The surface that this nanobody covered was built mostly from β-strands, with neighbouring loops and a little helix, and it mixed aliphatic and aromatic side chains with charged ones. It belonged to a Bet v I/Major latex protein domain-containing protein.

The target sequence, possibly a single domain of that protein, was: MAVFTFEDEITSTLPPAKLYNAMKDADSLTPKIIDDVKSVEIVEGNGGPGTIKKLTIVEDGETKFILHKVEAIDEANYAYNYSVVGGVALPPTAEKITFETKLVEGPNGGSIGKLSMEKPSLSCTRWRQ

The nanobody started as: QVQLVESGGALVQPGGSLRLSCAASGFTFSKSDFRWYRQAPGKEREWVAGIESGDGSTSYEDSVEGRFTISRDDARNTVYLQMNSLKPEDTAVYYCAAVRYGFFMGAYLYWGQGTQVTVSS

The two are predicted to dock like this:
Amino acid sequence: MAVFTFEDEITSTLPPAKLYNAMKDADSLTPKIIDDVKSVEIVEGNGGPGTIKKLTIVEDGETKFILHKVEAIDEANYAYNYSVVGGVALPPTAEKITFETKLVEGPNGGSIGKLSMEKPSLSCTRWRQ
Amino acid sequence: QVQLVESGGALVQPGGSLRLSCAASGFTFSKSDFRWYRQAPGKEREWVAGIESGDGSTSYEDSVEGRFTISRDDARNTVYLQMNSLKPEDTAVYYCAAVRYGFFMGAYLYWGQGTQVTVSS
Repeated sequence: MAVFTFEDEITSTLPPAKLYNAMKDADSLTPKIIDDVKSVEIVEGNGGPGTIKKLTIVEDGETKFILHKVEAIDEANYAYNYSVVGGVALPPTAEKITFETKLVEGPNGGSIGKLSMEKPSLSCTRWRQ
Repeated sequence: QVQLVESGGALVQPGGSLRLSCAASGFTFSKSDFRWYRQAPGKEREWVAGIESGDGSTSYEDSVEGRFTISRDDARNTVYLQMNSLKPEDTAVYYCAAVRYGFFMGAYLYWGQGTQVTVSS
């Protein structure tokens, strides 16, 4: 079976500590997604691992949602891992897609955000836990 | 607005060929991965083929490998599925799906409405 990984980077003018805290807060998502995301709310949990967050988006006049599960938080390394566990971003046969993120210092006191994930297997393996 | 529009589905004899198209709009095509899925009556939707952005790597479900070819035309924002040596078991609604990945939301998955392929004598 073929397995593919996806990696991406973003830049931000916010320092890593500030951007990291914004990523952890339900209502403090960064400018990178503000135009698409109307709100982020905690629907289960207290913000730590196991917390379920609901991202509400409006697309073509329709309200849609994405469910994130917080998987791991490592503040010392600015690492924040989460899964997509529901909503418009989840393929019909998948249970979840897991993402690993880490922030490092960028130019002029800003941040470079690094994301990696194992892409959904395009062969017959399912992503059930 | 994001749109995926499949076309090319038809009734065809066993051993025949069809080419499906998926016209995409409303997002950056060249940064997206694309997949074809199919769903036969009474069955779960199943993955058929995929093509990645970047290096254009392709992959196929075992029963279609060697018979089906996925391709993309970034200039026309279109994904294709060339289906050769069609068999009755290939009868299904075929769906195009687009996947975009991003740092904060993770993934965006968009589905087309599907196009019917029927392989019957």

All structures and outcomes described here were predicted by computation, and none was measured. Residues are numbered sequentially along each chain, without an antibody numbering scheme. Each round changed the binder and compared the result with the parent sequence, the best design up to that point.

Round 1 made M105Y+A107P in CDR3, the third binding loop, and was inferior by the score. Neither the start nor the variant could be placed reliably on the target, so contacts offered no explanation.

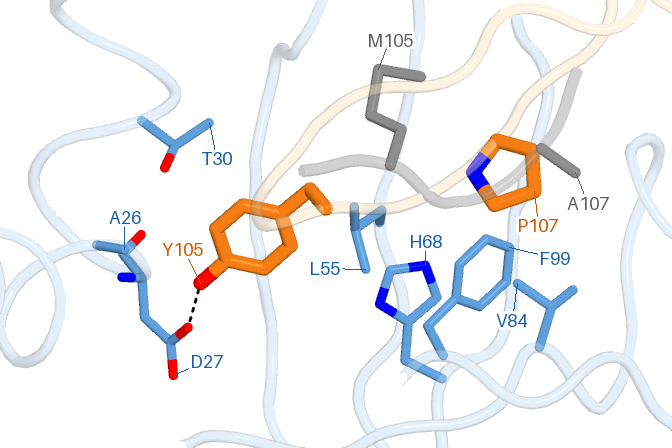
M105Y+A107P, with old side chains in gray, new ones in orange and target residues, including L55, H68, V84 and F99, in blue. Here and below, any dashes link polar atoms that lie close in one sampled model; the text follows the consensus of the predictions, so the two can differ.

In round 2, M105P+L109Q came out about level with the parent sequence, which was retained. A backbone-constraining proline and a polar glutamine in CDR3 left the binding mode uncertain.

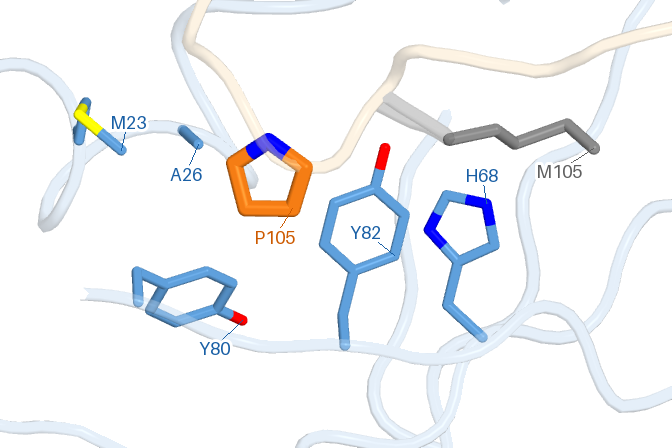
M105P near target M23, H68 and Y82, with the old binder laid onto the new pose.

Round 3, Y101P+Y108L, was inferior by the score. It removed two aromatic rings from CDR3, but again there was no trustworthy complex to interpret.

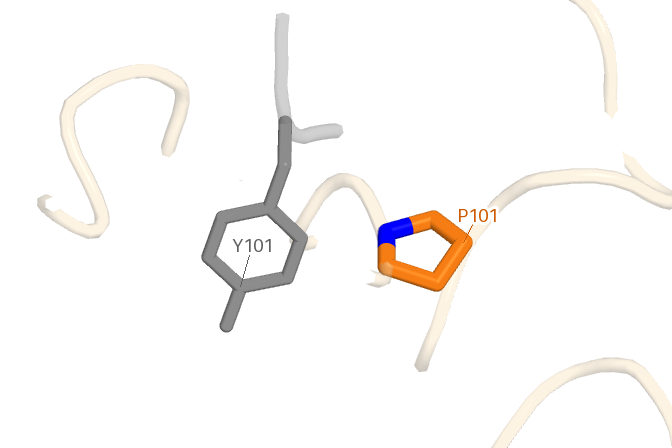
Y101P, with the old binder laid onto the new pose and no target residue close enough to draw.

Y108R, in round 4, was far superior by the score and was carried forward. The binder now took up a well-defined position, with R108 of CDR3 lying against target D36 and forming salt bridges to both D36 and E59. Arginine offers these acids a positive charge that tyrosine lacks, and that pairing probably anchored the loop.

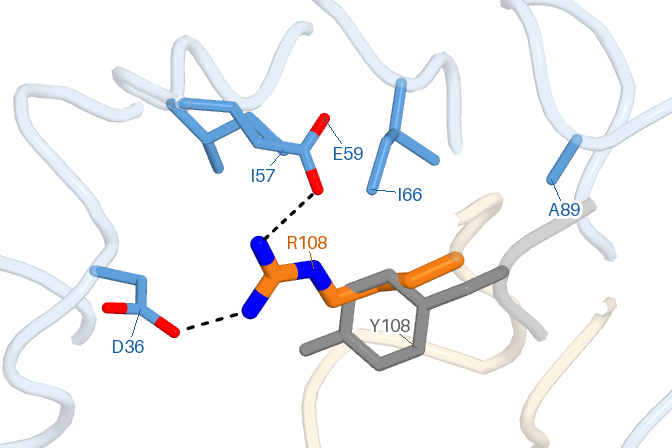
Y108R with target D36, I57, E59, I66 and A89.

Round 5 combined E52D+M105V, which proved superior by the score and became the parent sequence. In CDR2, the shorter D52 kept the salt bridge to target K119 and the contact with L122, and added a hydrogen bond to the L122 backbone. In CDR3, methionine had touched target V37 and I66, whereas valine met L55, and both made a backbone hydrogen bond to H68. The shorter side chains may have fitted more neatly, but neither change was tested alone.

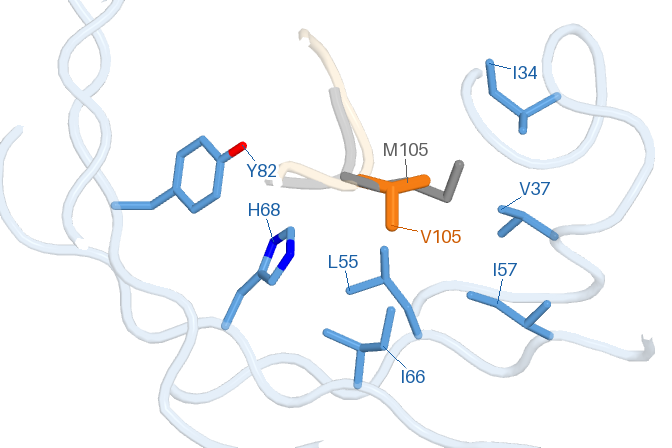
M105V among target V37, L55, I66 and H68.

With F104Y in round 6, the score was essentially unchanged, and phenylalanine stayed. The tyrosine remained against target I34, exchanged I33 for A26 and gained a backbone hydrogen bond to Y82. The site seemed to tolerate a hydroxyl without profiting from it.

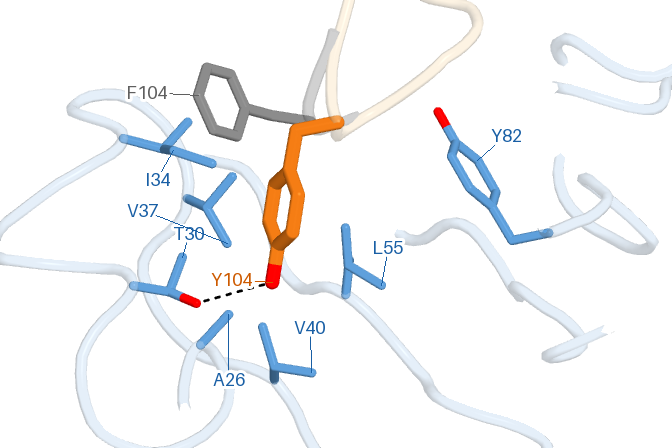
F104Y with target A26, T30, I34 and Y82.

Round 7 tried S32A+L109Q, and the pair was inferior by the score. Position 32, in CDR1, had no consistent contact before or after. Q109 preserved leucine's contacts with target V88 and A89 and added hydrogen bonds to K64 and the V88 backbone. Those bonds may not have repaid the cost of taking an amide out of water, or S32A may have disturbed its own loop.

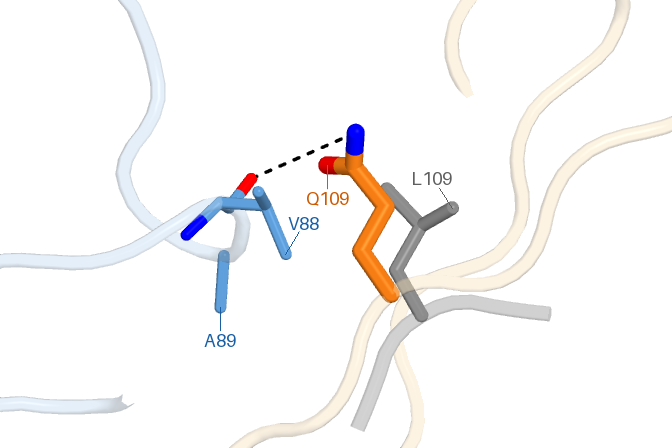
L109Q beside target V88 and A89.

By the score, round 8's V105I+A107P was far inferior. I105 reached target V37 and I57 instead of L55. Binder A107 had only grazed the target, but proline pressed against V84, A89 and F99, and binder R35 lost its hydrogen bond to the target V88 backbone. Crowding or stiffening of CDR3 was a plausible cause, with either change possibly contributing.

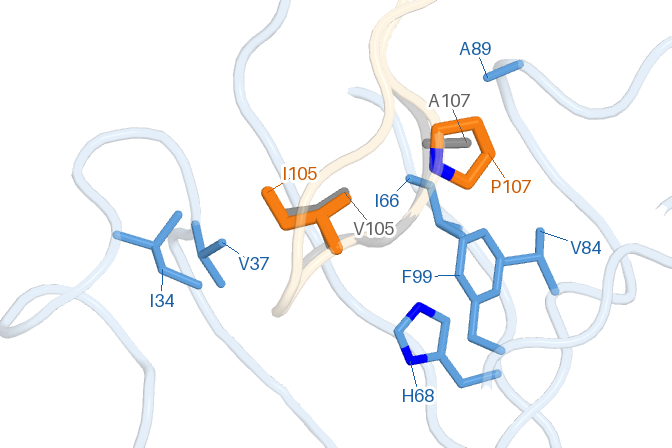
V105I+A107P with target V37, H68, V84, A89 and F99.

Round 9 introduced Y101D+V105E and was far inferior by the score. Binder Y101 had rested on a hydrophobic patch of target F4, F6, I97, F99 and M117, and V105 on L55. With acids at both positions, the binder no longer had a dependable placement, probably because burying charges against nonpolar side chains is costly.

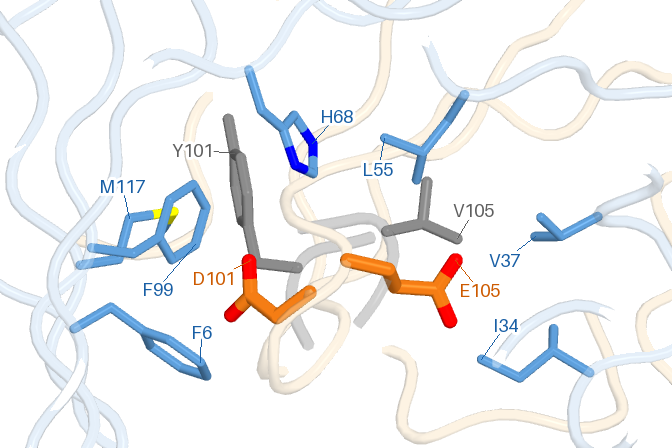
Y101D+V105E with target F6, L55, H68, F99 and M117.

V105Y alone, in round 10, was inferior by the score. The backbone hydrogen bond to target H68 survived, as it needs no particular side chain, but the ring lost valine's packing against L55 and found no replacement. This aliphatic corner apparently suited the more compact residue.

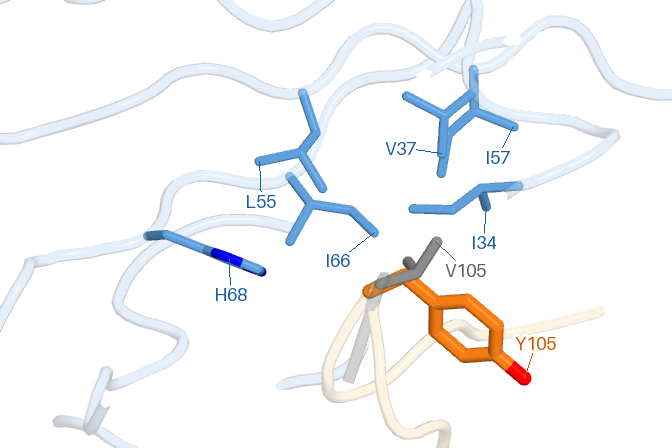
V105Y among target V37, L55, I57 and H68.

Round 11 paired R35H+G102L, giving a design far inferior by the score. In CDR1, histidine still touched target P91 but lost arginine's hydrogen bonds to the V88 and A89 backbone, presumably for lack of reach. In CDR3, L102 added bulk yet only brushed target Y82 and L115. The two effects could not be separated.

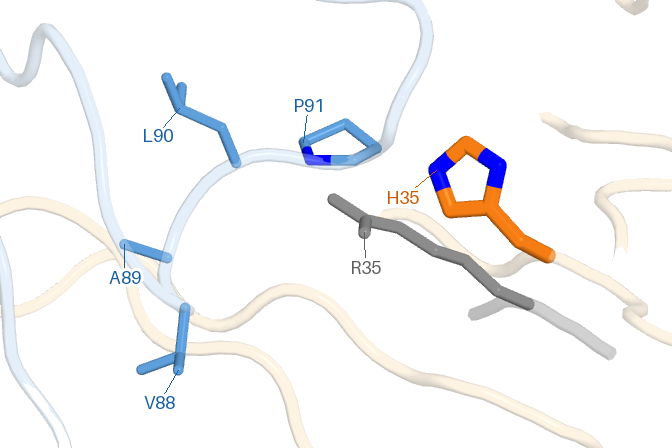
R35H beside target V88, A89, L90 and P91.

The change in round 12, S57T, was inferior by the score. This CDR2 serine had hydrogen-bonded to target S121 and the L122 backbone, while threonine lay against L122 and S123 and made neither bond. Its extra methyl group likely turned the hydroxyl away, showing how much a conservative substitution can matter.

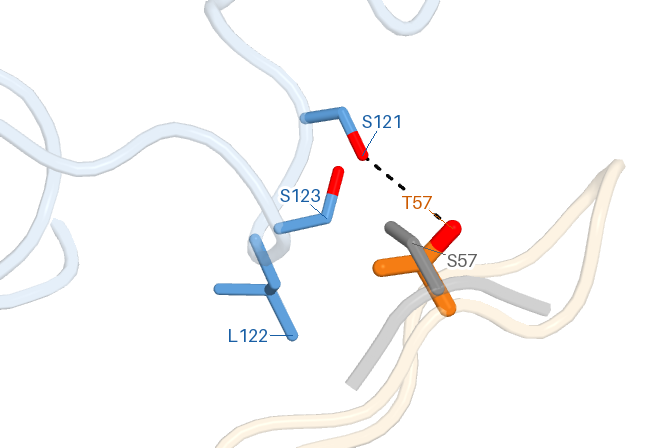
S57T with target S121, L122 and S123.

Round 13 made F103Y+F104T, which was inferior to the parent sequence by the score. The ring at 103 stayed on target I10 and G113 to L115 but traded D8 and E9 for M23 and T101. The smaller T104 kept target I34 and lost I33. Either a hydroxyl in nonpolar surroundings or the missing ring could have been responsible.

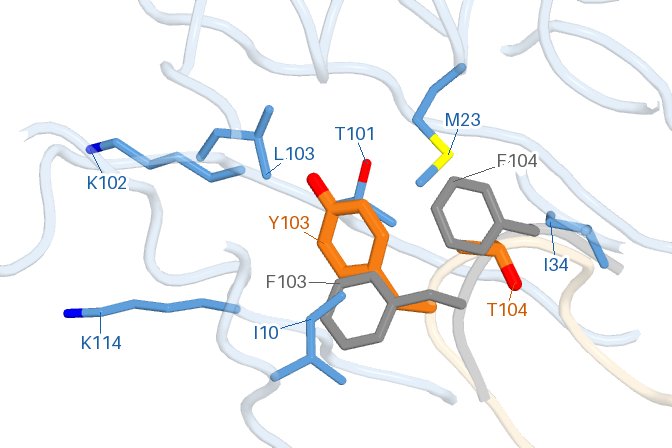
F103Y+F104T with target I10, M23, I34, T101 and K114.

F34M+A107P, in round 14, was far inferior by the score. Binder position 34 had no lasting target contact in either form, so any effect there was probably on the nanobody's own structure. Proline again pushed against target V84, A89 and F99, and binder R35 again lost its bond to V88.

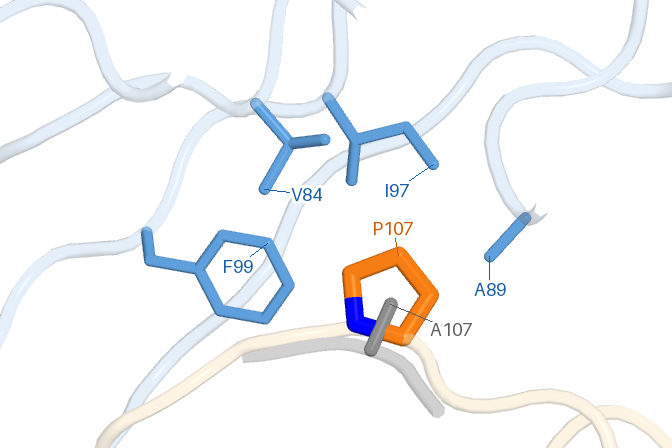
A107P with target V84, A89, I97 and F99.

Round 15 tested A107F by itself, and the score rated it far inferior. Where alanine had made only glancing contact, the ring engaged target V84, A89, L90, I97 and F99. Meanwhile binder R35 lost its bond to target V88, and framework W47 came away from target P92. More local packing seemed to come at the price of displacing neighbours, which suggested that position 107 needed to stay small.

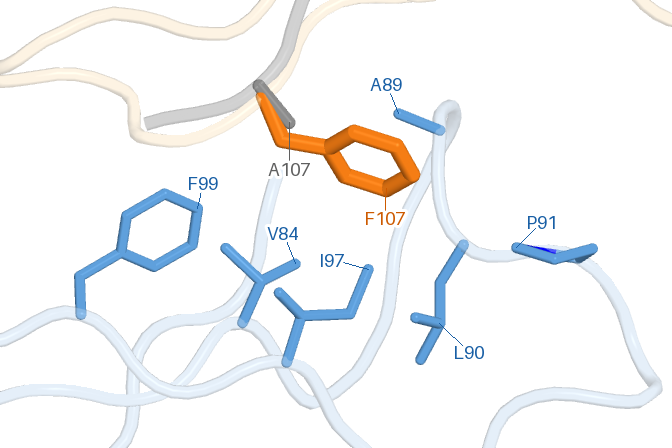
A107F among target V84, A89, L90, I97 and F99.

In round 16, S53F+G102F was superior by the score, and both changes entered the parent sequence. Serine 53 in CDR2 had touched only target F4, whereas phenylalanine spread across F4, F6 and M117, a natural match for an aromatic ring. F102 merely skimmed target Y82 and F99. The contacts thus pointed toward F53, although no variant isolated it. Binder R35 lost its bonds to target V88 and A89 here too, so their loss alone could not readily explain the earlier setbacks.

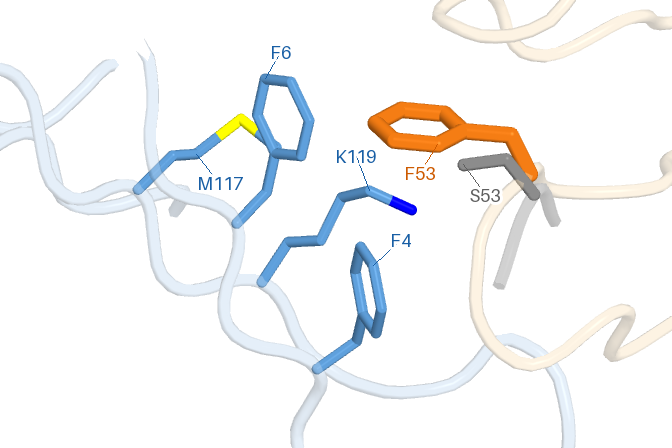
S53F with target F4, F6, M117 and K119.

Round 17 brought D52G+D55F, far inferior by the score. Binder D52 had formed a salt bridge with target K119, and D55 had touched F4 and hydrogen-bonded to S121. Without these aspartates the model found no convincing arrangement, suggesting that one or both helped to position CDR2.

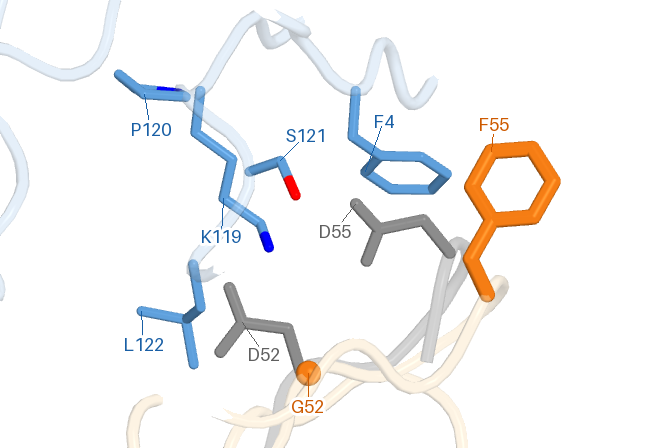
D52G+D55F near target F4, K119, S121 and L122, with the variant laid onto the earlier design's pose.

The best design overall came from round 16. It carried E52D+S53F+G102F+M105V+Y108R, had a confidently predicted interface and was far superior to the start by the score.

Its sequence was: QVQLVESGGALVQPGGSLRLSCAASGFTFSKSDFRWYRQAPGKEREWVAGIDFGDGSTSYEDSVEGRFTISRDDARNTVYLQMNSLKPEDTAVYYCAAVRYFFFVGARLYWGQGTQVTVSS

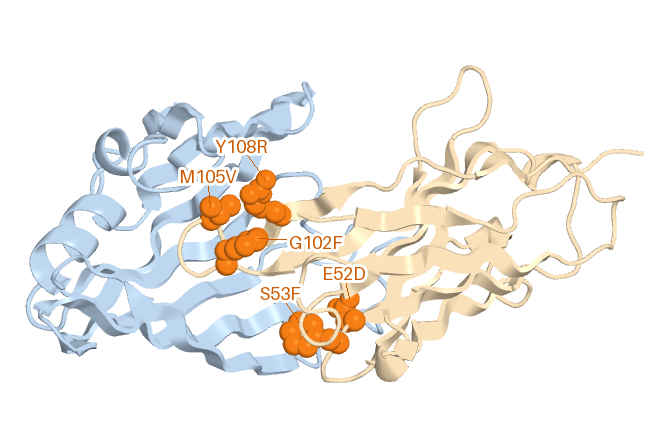
The whole final complex, with the target pale blue, the binder pale orange and side chains that differ from the start as orange spheres.

Against this target, the predictions favored hydrophobic packing combined with matched charges. The clearest preference was for arginine at binder position 108, facing target D36 and E59. Binder acids D33 and D52 paired with target K119, while the small polar D55 and S57 hydrogen-bonded to the target's S121 loop. Aromatic rings supplied much of the packing: F53 and Y101 together covered target F4, F6, F99 and M117, and F103 and F104 both met I10 and M23. The predictions also favored a compact aliphatic residue at 105 and alanine at 107, with weaker evidence for leucine at 109.

They disfavored a large ring at 105 or 107 and even an extra methyl at 57. On the evidence of combined changes only, they also argued against proline at 107, acids at 101 and 105, and removal of the CDR2 aspartates.